A binder for this site on the acylphosphatase-like domain-containing protein from Ignisphaera aggregans faced a mixed surface: a helix rich in charged side chains, lying beside strands that carry hydrophobic ones. Covering the greasy parts could pay, but any charge buried along the way would need a partner. The structures and binding outcomes described here all came from modeled complexes, and none was measured.

Target sequence: MMCLKIYIKGVVKGVGYLAYIYIQAERLSIKGYARYFSDDIVEVVAIGSEDTVSRFVDRLRFHDTMAIVNNIEINKCSDIALTNVESFEIYFS

Starting nanobody: EVQLVESGGGVVQPGGSLRLSCVASRISIRNYTMAWYRQTPGNQRDWLATIFFIGFTVYADSVKGRFTVSRDNAKNTVYLQMNSLRPEDTALYYCRDFSGDYWGQGTLVTVSS

Modelled complex:
């Protein structure tokens, strides 16, 4: 199992990008969440197999929304207790 | 169609080192996530290491500190540097491309005294 914390900077708010991320996570059985970290940064936690997380990360750049992805930063999840993570959630605020 | 060709396998003594290569064609690897796996007879393929398109790397605990994945975008090649090899590292080694569902044919590594 692989757990990544991902920051995506660009034109990412109000352009359907969180909904896109949700759809990809559901298709790939990714657990975790996506949320606005700031007006121009989306934070994503992705938990899954190495196969599905690898595919998911590539799809964060290749999307069919009006978003513009300028930069992606990836880190391993810290010792954050992600207990009871059974789904992928999105948070608009 | 994407093609991946692994090479660099061979016979090596315990404690030795090998560098595997995976040459890709019909894609630019700089744009895609790549990974290494290995397989022993009677078992499923085991994930070893991933290198993401932005260069971030992740390793399985069994090889962390001994194996290093890297890429040379100019040669369209991904490498696996394997150090401190042990008999249990004996396996068929595969690289993988995530732009589709592409695998190489594998290269055999044998670690024996």
């Amino acid at each position: 199992m692989m757990c990544l914390k991902i920051y995506i900077k660009g034109v990412v708010k109000g352009v359907g990008y969180l909904a896109y991320i949700y759809i990809q996570a559901e298709r790939l059985s990714i657990k975790g969440y996506a949320r606005y970290f700031s007006d121009d940064i989306v934070e994503v936690v992705a938990i899954g197999s190495e196969d599905t997380v690898s595919r998911f990360v590539d799809r964060l750049r290749f999307h069919d929304t009006m978003a513009i992805v300028n930069n992606i930063e990836i880190n391993k999840c810290s010792d954050i207790a992600l207990t009871n993570v059974e789904s992928f959630e999105i948070y608009f605020s | 169609e994407v093609q991946l060709v692994e090479s660099g396998g061979g016979v090596v003594q315990p404690g030795g080192s090998l560098r595997l290569s995976c040459v890709a064609s019909r894609i630019s690897i700089r744009n895609y996530t790549m990974a290494w796996y290995r397989q022993t007879p009677g078992n499923q393929r085991d994930w070893l290491a991933t290198i993401f398109f932005i260069g971030f790397t992740v390793y399985a605990d069994s090889v962390k500190g001994r194996f290093t994945v890297s890429r040379d975008n100019a040669k369209n090649t991904v490498y696996l540097q394997m150090n401190s090899l042990r008999p249990e590292d004996t396996a068929l080694y595969y690289c993988r491309d995530f732009s589709g569902d592409y695998w190489g044919q594998g290269t055999l590594v044998t670690v024996s005294s």

Numbering runs sequentially along each chain rather than by an antibody scheme. All substitutions were in the binder.

Trial 1 made F53W+I54N+F98L in the starting design. In CDR2, F53 had packed on target V57, D58, R61 and I72, and I54 on target I72, E73 and I74; in CDR3, F98 had rested on target D51 and S54. The combination was a predicted upgrade to binding and became the running best. W53 kept the contacts with V57, R61 and I72, N54 hydrogen-bonded to the I72 backbone, and L98 only grazed the helix. Binder T50 gained a hydrogen bond to target S54. An amide plausibly suited the exposed strand backbone, but no substitution could be credited alone.

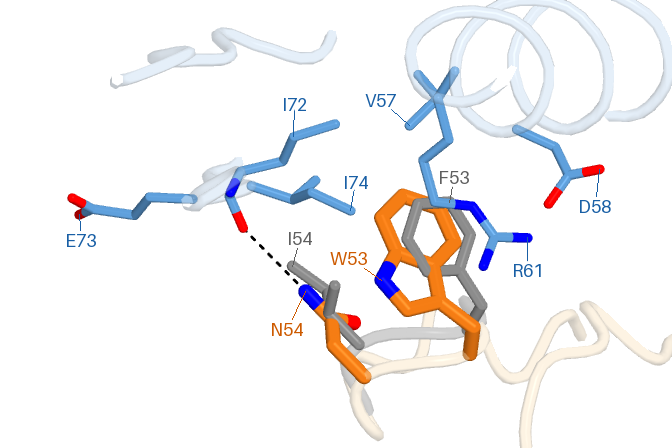
F53W and I54N beside target V57, D58, R61 and I72 to I74, with old side chains gray, new ones orange and target residues blue. Each close-up shows one of several predicted models, with close polar atoms joined by dashes; the text goes by what most predictions agree on, which may be fewer bonds.

Trial 2 tested F56M in CDR2, where the ring had lain against target I74 and N75. The predicted verdict was a severely impaired binder. Methionine touched only I74, and a new salt bridge from binder D61 to target K76 did not compensate. A flexible chain probably covered this strand less well than a flat ring.

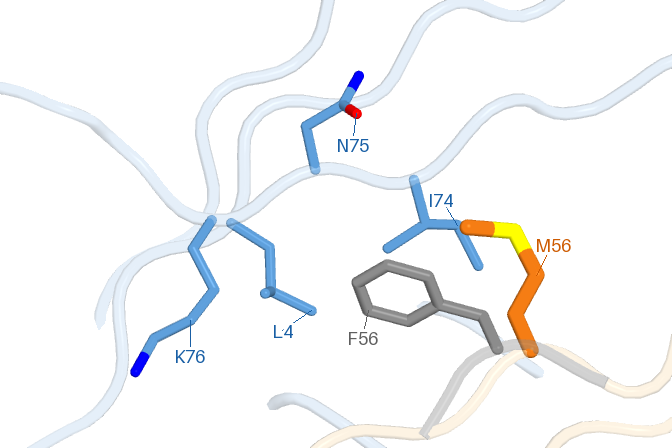
F56M with target L4, I74, N75 and K76.

Trial 3 combined R30S+W53F+N54I. R30, in CDR1, had no steady contact, W53 sat on target V57, R61 and I72, and N54 bonded to the I72 backbone. Predicted binding was far weaker than that of the running best, and the model could not place the variant reliably. F53 and I54 had been tolerated in the starting design, so their effect may have depended on other positions, or R30 may have mattered indirectly.

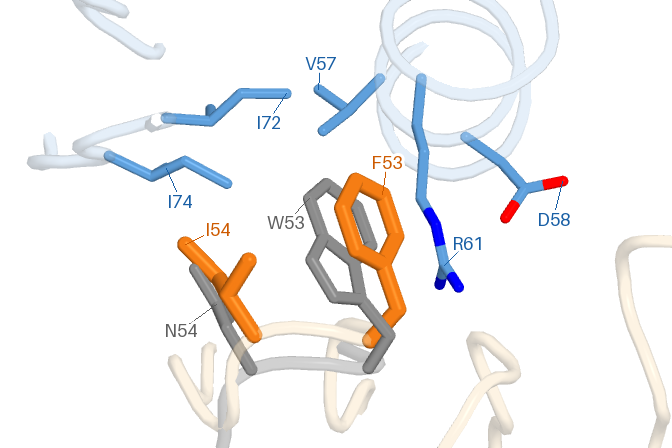
W53F and N54I with target V57, D58, R61, I72 and I74.

Trial 4 introduced F52Y+R96K+L98F. F52, in CDR2, had nestled among target L4, S54, V57 and I74; in CDR3, R96 had formed a salt bridge with target D51 and L98 had brushed the helix. The set sharply worsened predicted binding and left no dependable pose. A hydroxyl in a largely hydrophobic patch or a shorter reach to D51 could have been responsible.

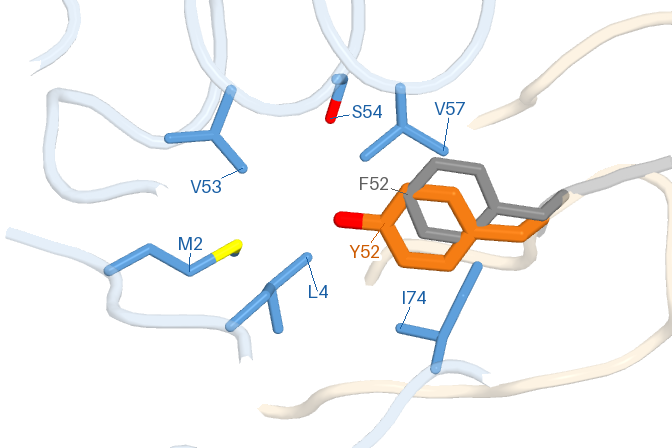
F52Y with target M2, L4, V53, S54, V57 and I74.

Trial 5 was N31E, at a CDR1 residue whose backbone hydrogen-bonded to target R61. It was neutral for predicted binding and was not kept. The bond persisted, as suits a main-chain contact, and the new acid formed no salt bridge.

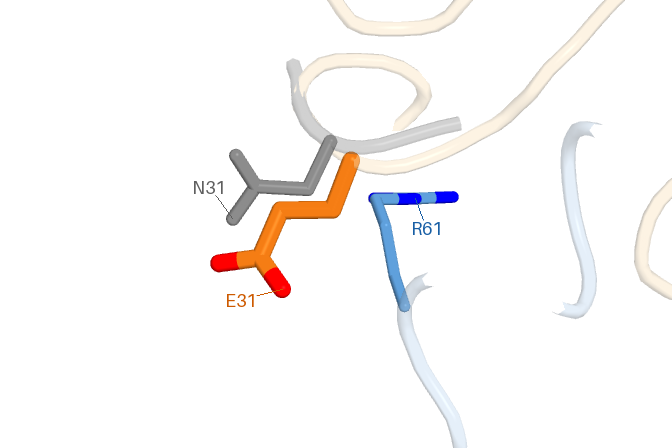
N31E with target R61.

Trial 6 made T50P+W53R+S99G. T50, in CDR2, had bonded to target S54, W53 had covered target V57, R61 and I72, and S99, in CDR3, had bonded to target D58. The prediction was a badly impaired binder, with no trustworthy placement. Both hydroxyls were gone and a positive charge had been put near R61, any of which might have hurt.

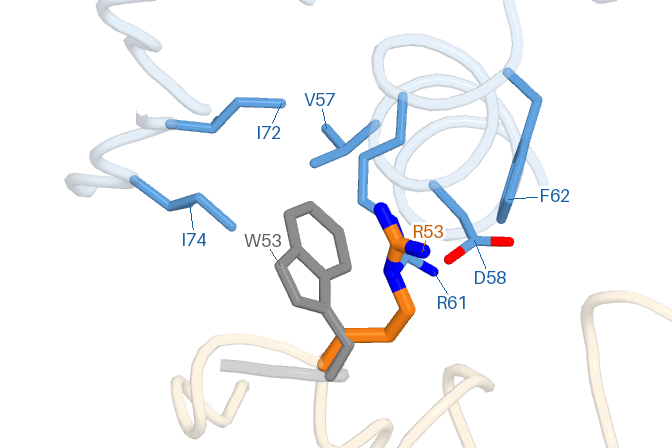
W53R, laid onto the earlier design's pose, with target V57, D58, R61, F62, I72 and I74.

Trial 7 tried D101N in CDR3, where the aspartate only skimmed target R55. Computed binding was on par with that of the running best, which stayed in place. N101 made no lasting contact. The starting design's salt bridge here had already faded, so the charge probably had little left to contribute.

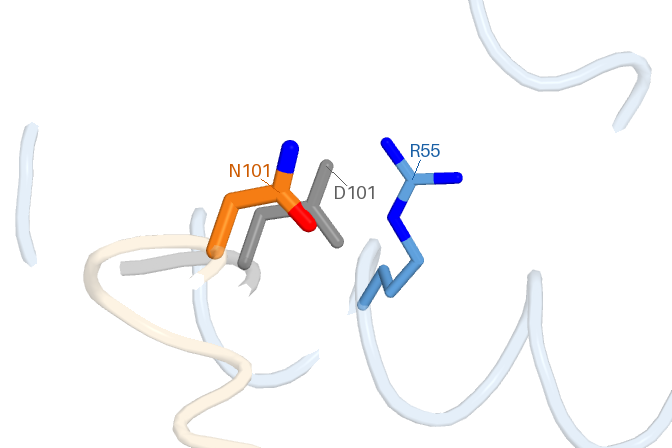
D101N with target R55.

Trial 8 brought T33F+W53Q+S99N. T33, in CDR1, and S99 had both hydrogen-bonded to target D58, while W53 lay on target V57, R61 and I72. These changes greatly worsened expected binding, and no clear pose emerged. Phenylalanine could not replace the hydroxyl and may have crowded D58, while glutamine offered less hydrophobic surface than tryptophan.

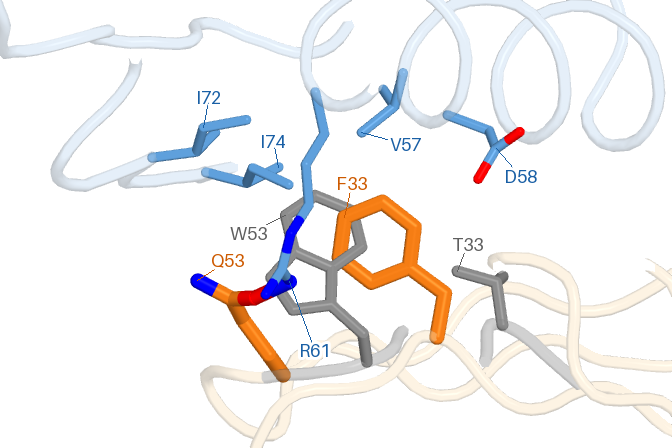
W53Q and T33F with target V57, D58, R61, I72 and I74.

Trial 9 used W53Y+N54L+S99E, replacing the indole on target V57, R61 and I72, the amide bonded to the I72 backbone, and the hydroxyl bonded to target D58. This was a large predicted downgrade, without a reliable docking position. Glutamate facing D58 was likely repulsive, although the CDR2 changes could have contributed too.

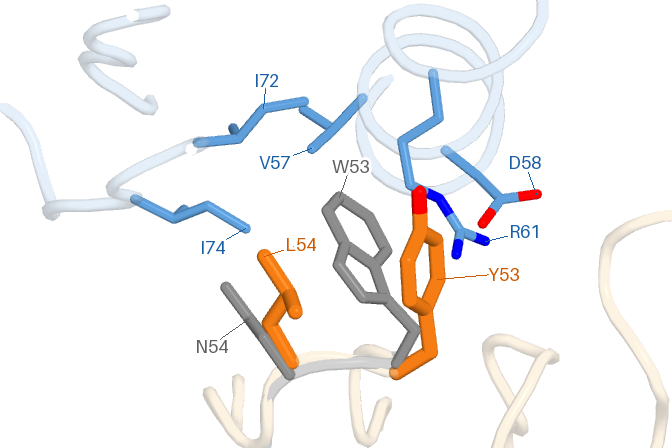
W53Y and N54L, laid onto the earlier design's pose, with target V57, D58, R61, I72 and I74.

Trial 10 was L98N, where leucine had lightly touched target D51, S54 and R55. The modeled verdict was an impaired binder. N98 hydrogen-bonded to target S54, and binder Y37 and T50 to target E50, but T50 lost its bond to target S54 and binder T33 let go of target D58. The new bonds seemed to come at the expense of a better arrangement.

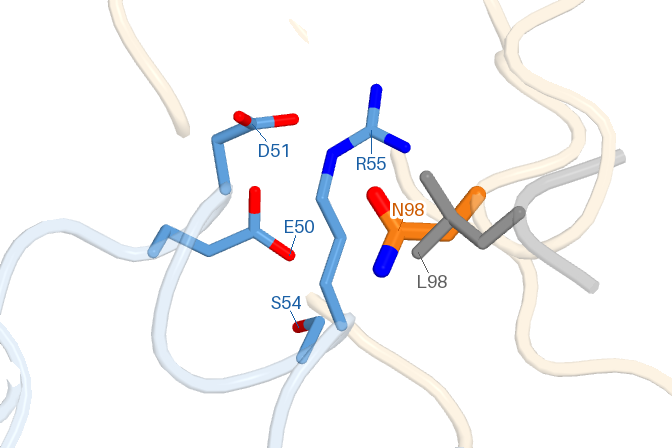
L98N with target E50, D51, S54 and R55.

Trial 11 tested S99T, at the serine bonded to target D58. Predicted binding was stronger than that of the running best, and the substitution was carried forward. Threonine kept the hydrogen bond and also packed against target F62. Its extra methyl group likely added hydrophobic contact while the hydroxyl still satisfied the acid.

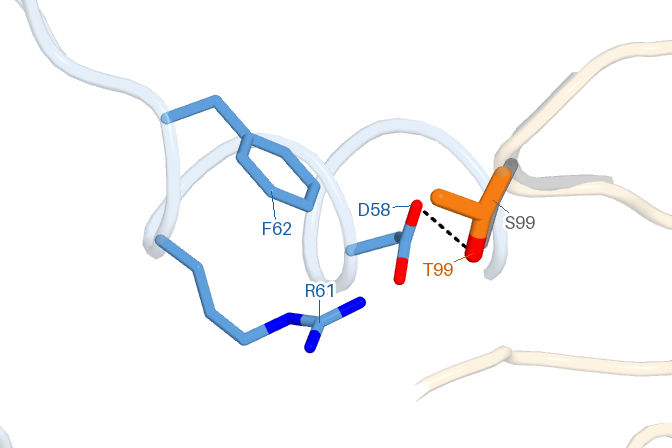
S99T with target D58, R61 and F62.

Trial 12 combined N31Y+F56L+T99S. The backbone of N31 had bonded to target R61, F56 had covered target I74 and N75, and T99 had engaged target D58 and F62. Together they made computed binding much worse. Y31 kept the backbone bond, but L56 reached only I74, S99 no longer touched F62, and binder N54 lost its bond to target I72. Undoing the previous gain and removing the ring at 56 were both plausible causes.

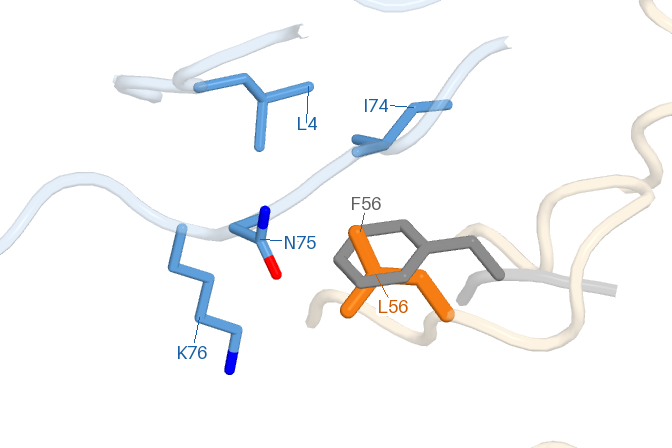
F56L with target L4, I74, N75 and K76.

Trial 13 made V58L in CDR2, where valine had packed on target M2. The predicted effect was neutral, and valine was retained. Leucine also reached target L4, while binder F56 slipped off target N75. Gain and loss may have canceled, or the value of F56 may lie mostly in how it covers target I74.

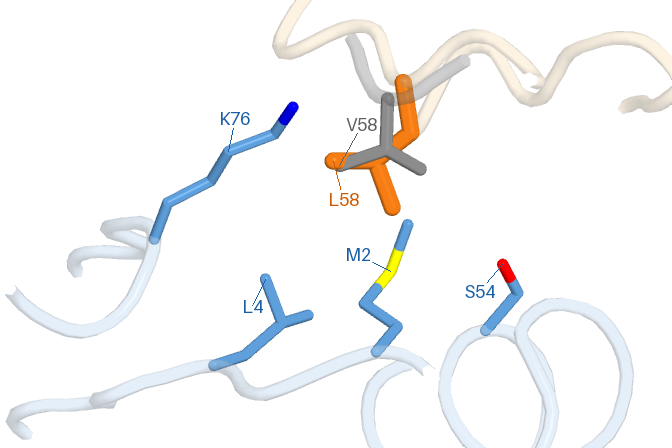
V58L with target M2, L4, S54 and K76.

Trial 14 was Y32S in CDR1. The tyrosine had touched target F62 in the starting design but had no steady partner by this point. The prediction was an improved binder, which became the running best. Serine made no steady contact either, so its contacts did not explain the gain; a smaller side chain may have let neighboring loops settle.

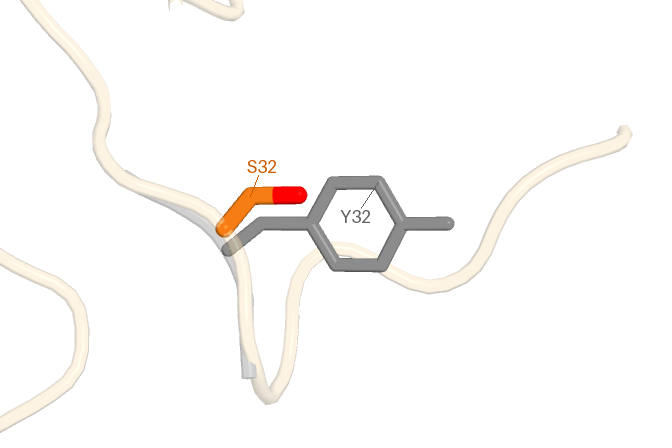
Y32S, with no target residue close enough to be drawn.

Trial 15 introduced N31W+F52R+F56L. N31 had made the backbone bond to target R61, F52 had packed among target L4, S54, V57 and I74, and F56 against target I74 and N75. Expected binding fell far below that of the running best, and the pose was uncertain. Arginine in the hydrophobic patch was a likely cause, compounded perhaps by losing the ring at 56.

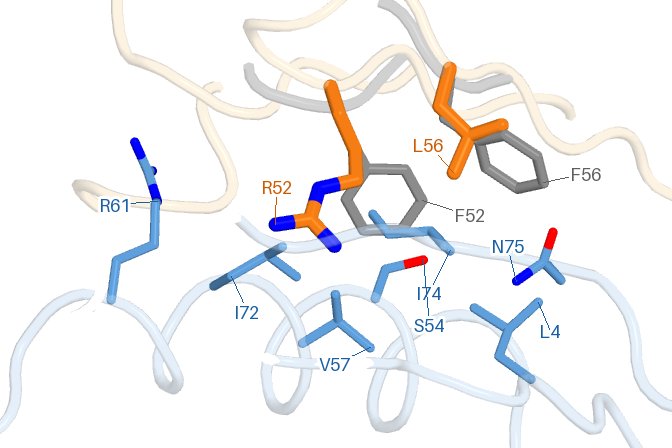
F52R and F56L, laid onto the earlier design's pose, with target L4, S54, V57, R61, I72, I74 and N75.

Trial 16 tested F52S alone, at the ring lodged among target L4, S54, V57 and I74. It drastically worsened predicted binding, and the model found no convincing pose. Serine presumably left the patch uncovered. With the tyrosine and arginine variants, this suggested a need for both bulk and nonpolar character, though only serine was tested in isolation.

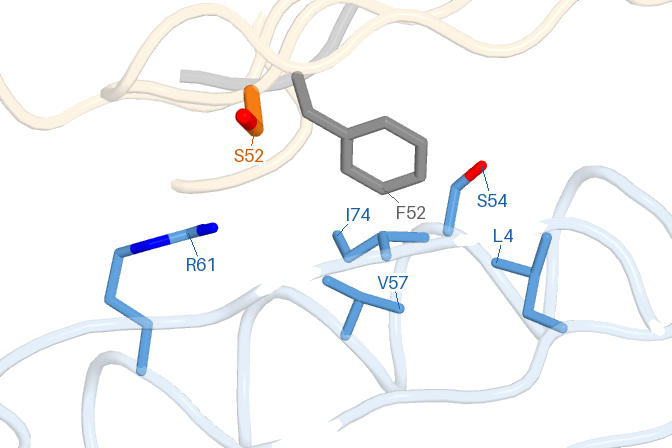
F52S with target L4, S54, V57, R61 and I74.

Trial 17 made F56D+L98Y+T99L. F56 had lain on target I74 and N75, L98 by now packed on target R55, and T99 bonded to target D58 and R61 while touching F62. The result was a steep predicted downgrade. D56 bonded to the I74 backbone and Y98 packed on target S54, but L99 merely grazed F62, and binder Y37 lost its hold on target D51. The new contacts apparently could not repay the loss of ring and hydroxyl.

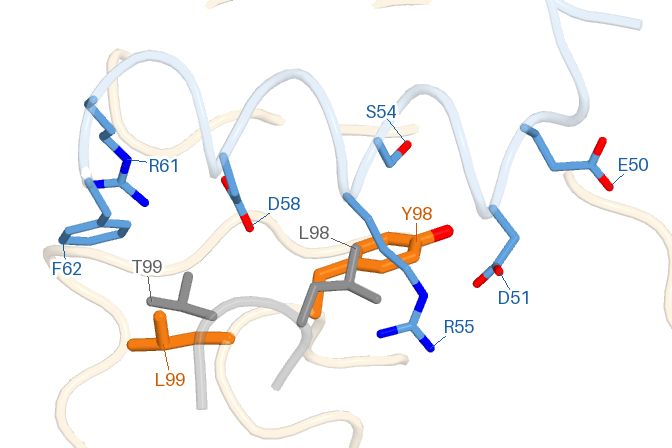
L98Y and T99L with target E50, D51, S54, R55, D58, R61 and F62.

The best design overall came from trial 14 and carried Y32S+F53W+I54N+F98L+S99T. It had a confidently modeled interface and was predicted to bind far better than the start.

Final sequence: EVQLVESGGGVVQPGGSLRLSCVASRISIRNSTMAWYRQTPGNQRDWLATIFWNGFTVYADSVKGRFTVSRDNAKNTVYLQMNSLRPEDTALYYCRDLTGDYWGQGTLVTVSS

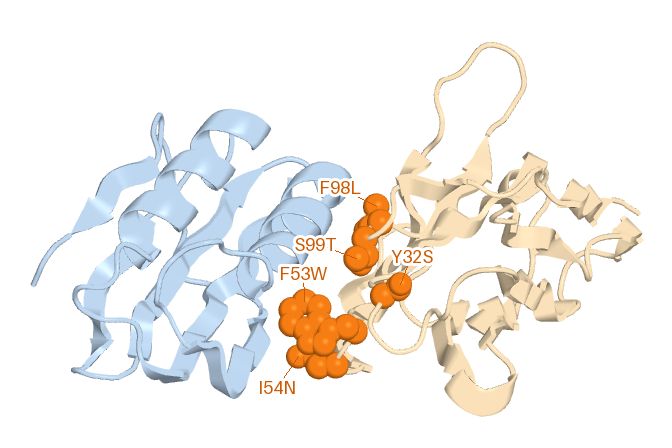
The whole final complex, with the target pale blue, the binder pale orange and side chains that differ from the start as orange spheres.

The predictions favored an aromatic CDR2 against the target's hydrophobic residues: binder F52 among L4, V57 and I74, and binder F56 along I74 and N75. Binder W53 on target V57, R61 and I72, and N54 at the I72 backbone, belonged to the favored set but were never tested singly. Along the helix, the best model used small hydroxyl-bearing residues, with binder T33 and T99 at target D58 and binder T50 at target S54. Threonine outperformed serine at 99, where it also reached target F62. Binder Y37 and R96 paired with target D51, and binder W47 and V58 covered target M2.

The predictions also preferred serine to tyrosine at binder position 32 and leucine to asparagine at 98, while N31E, V58L and D101N made little difference. They argued against shrinking F52, replacing the ring at 56, or adding hydrogen bonds that displace the existing ones. On the weaker evidence of combined substitutions, they also disfavored polar groups at 52 and removing the hydroxyls that face target D58.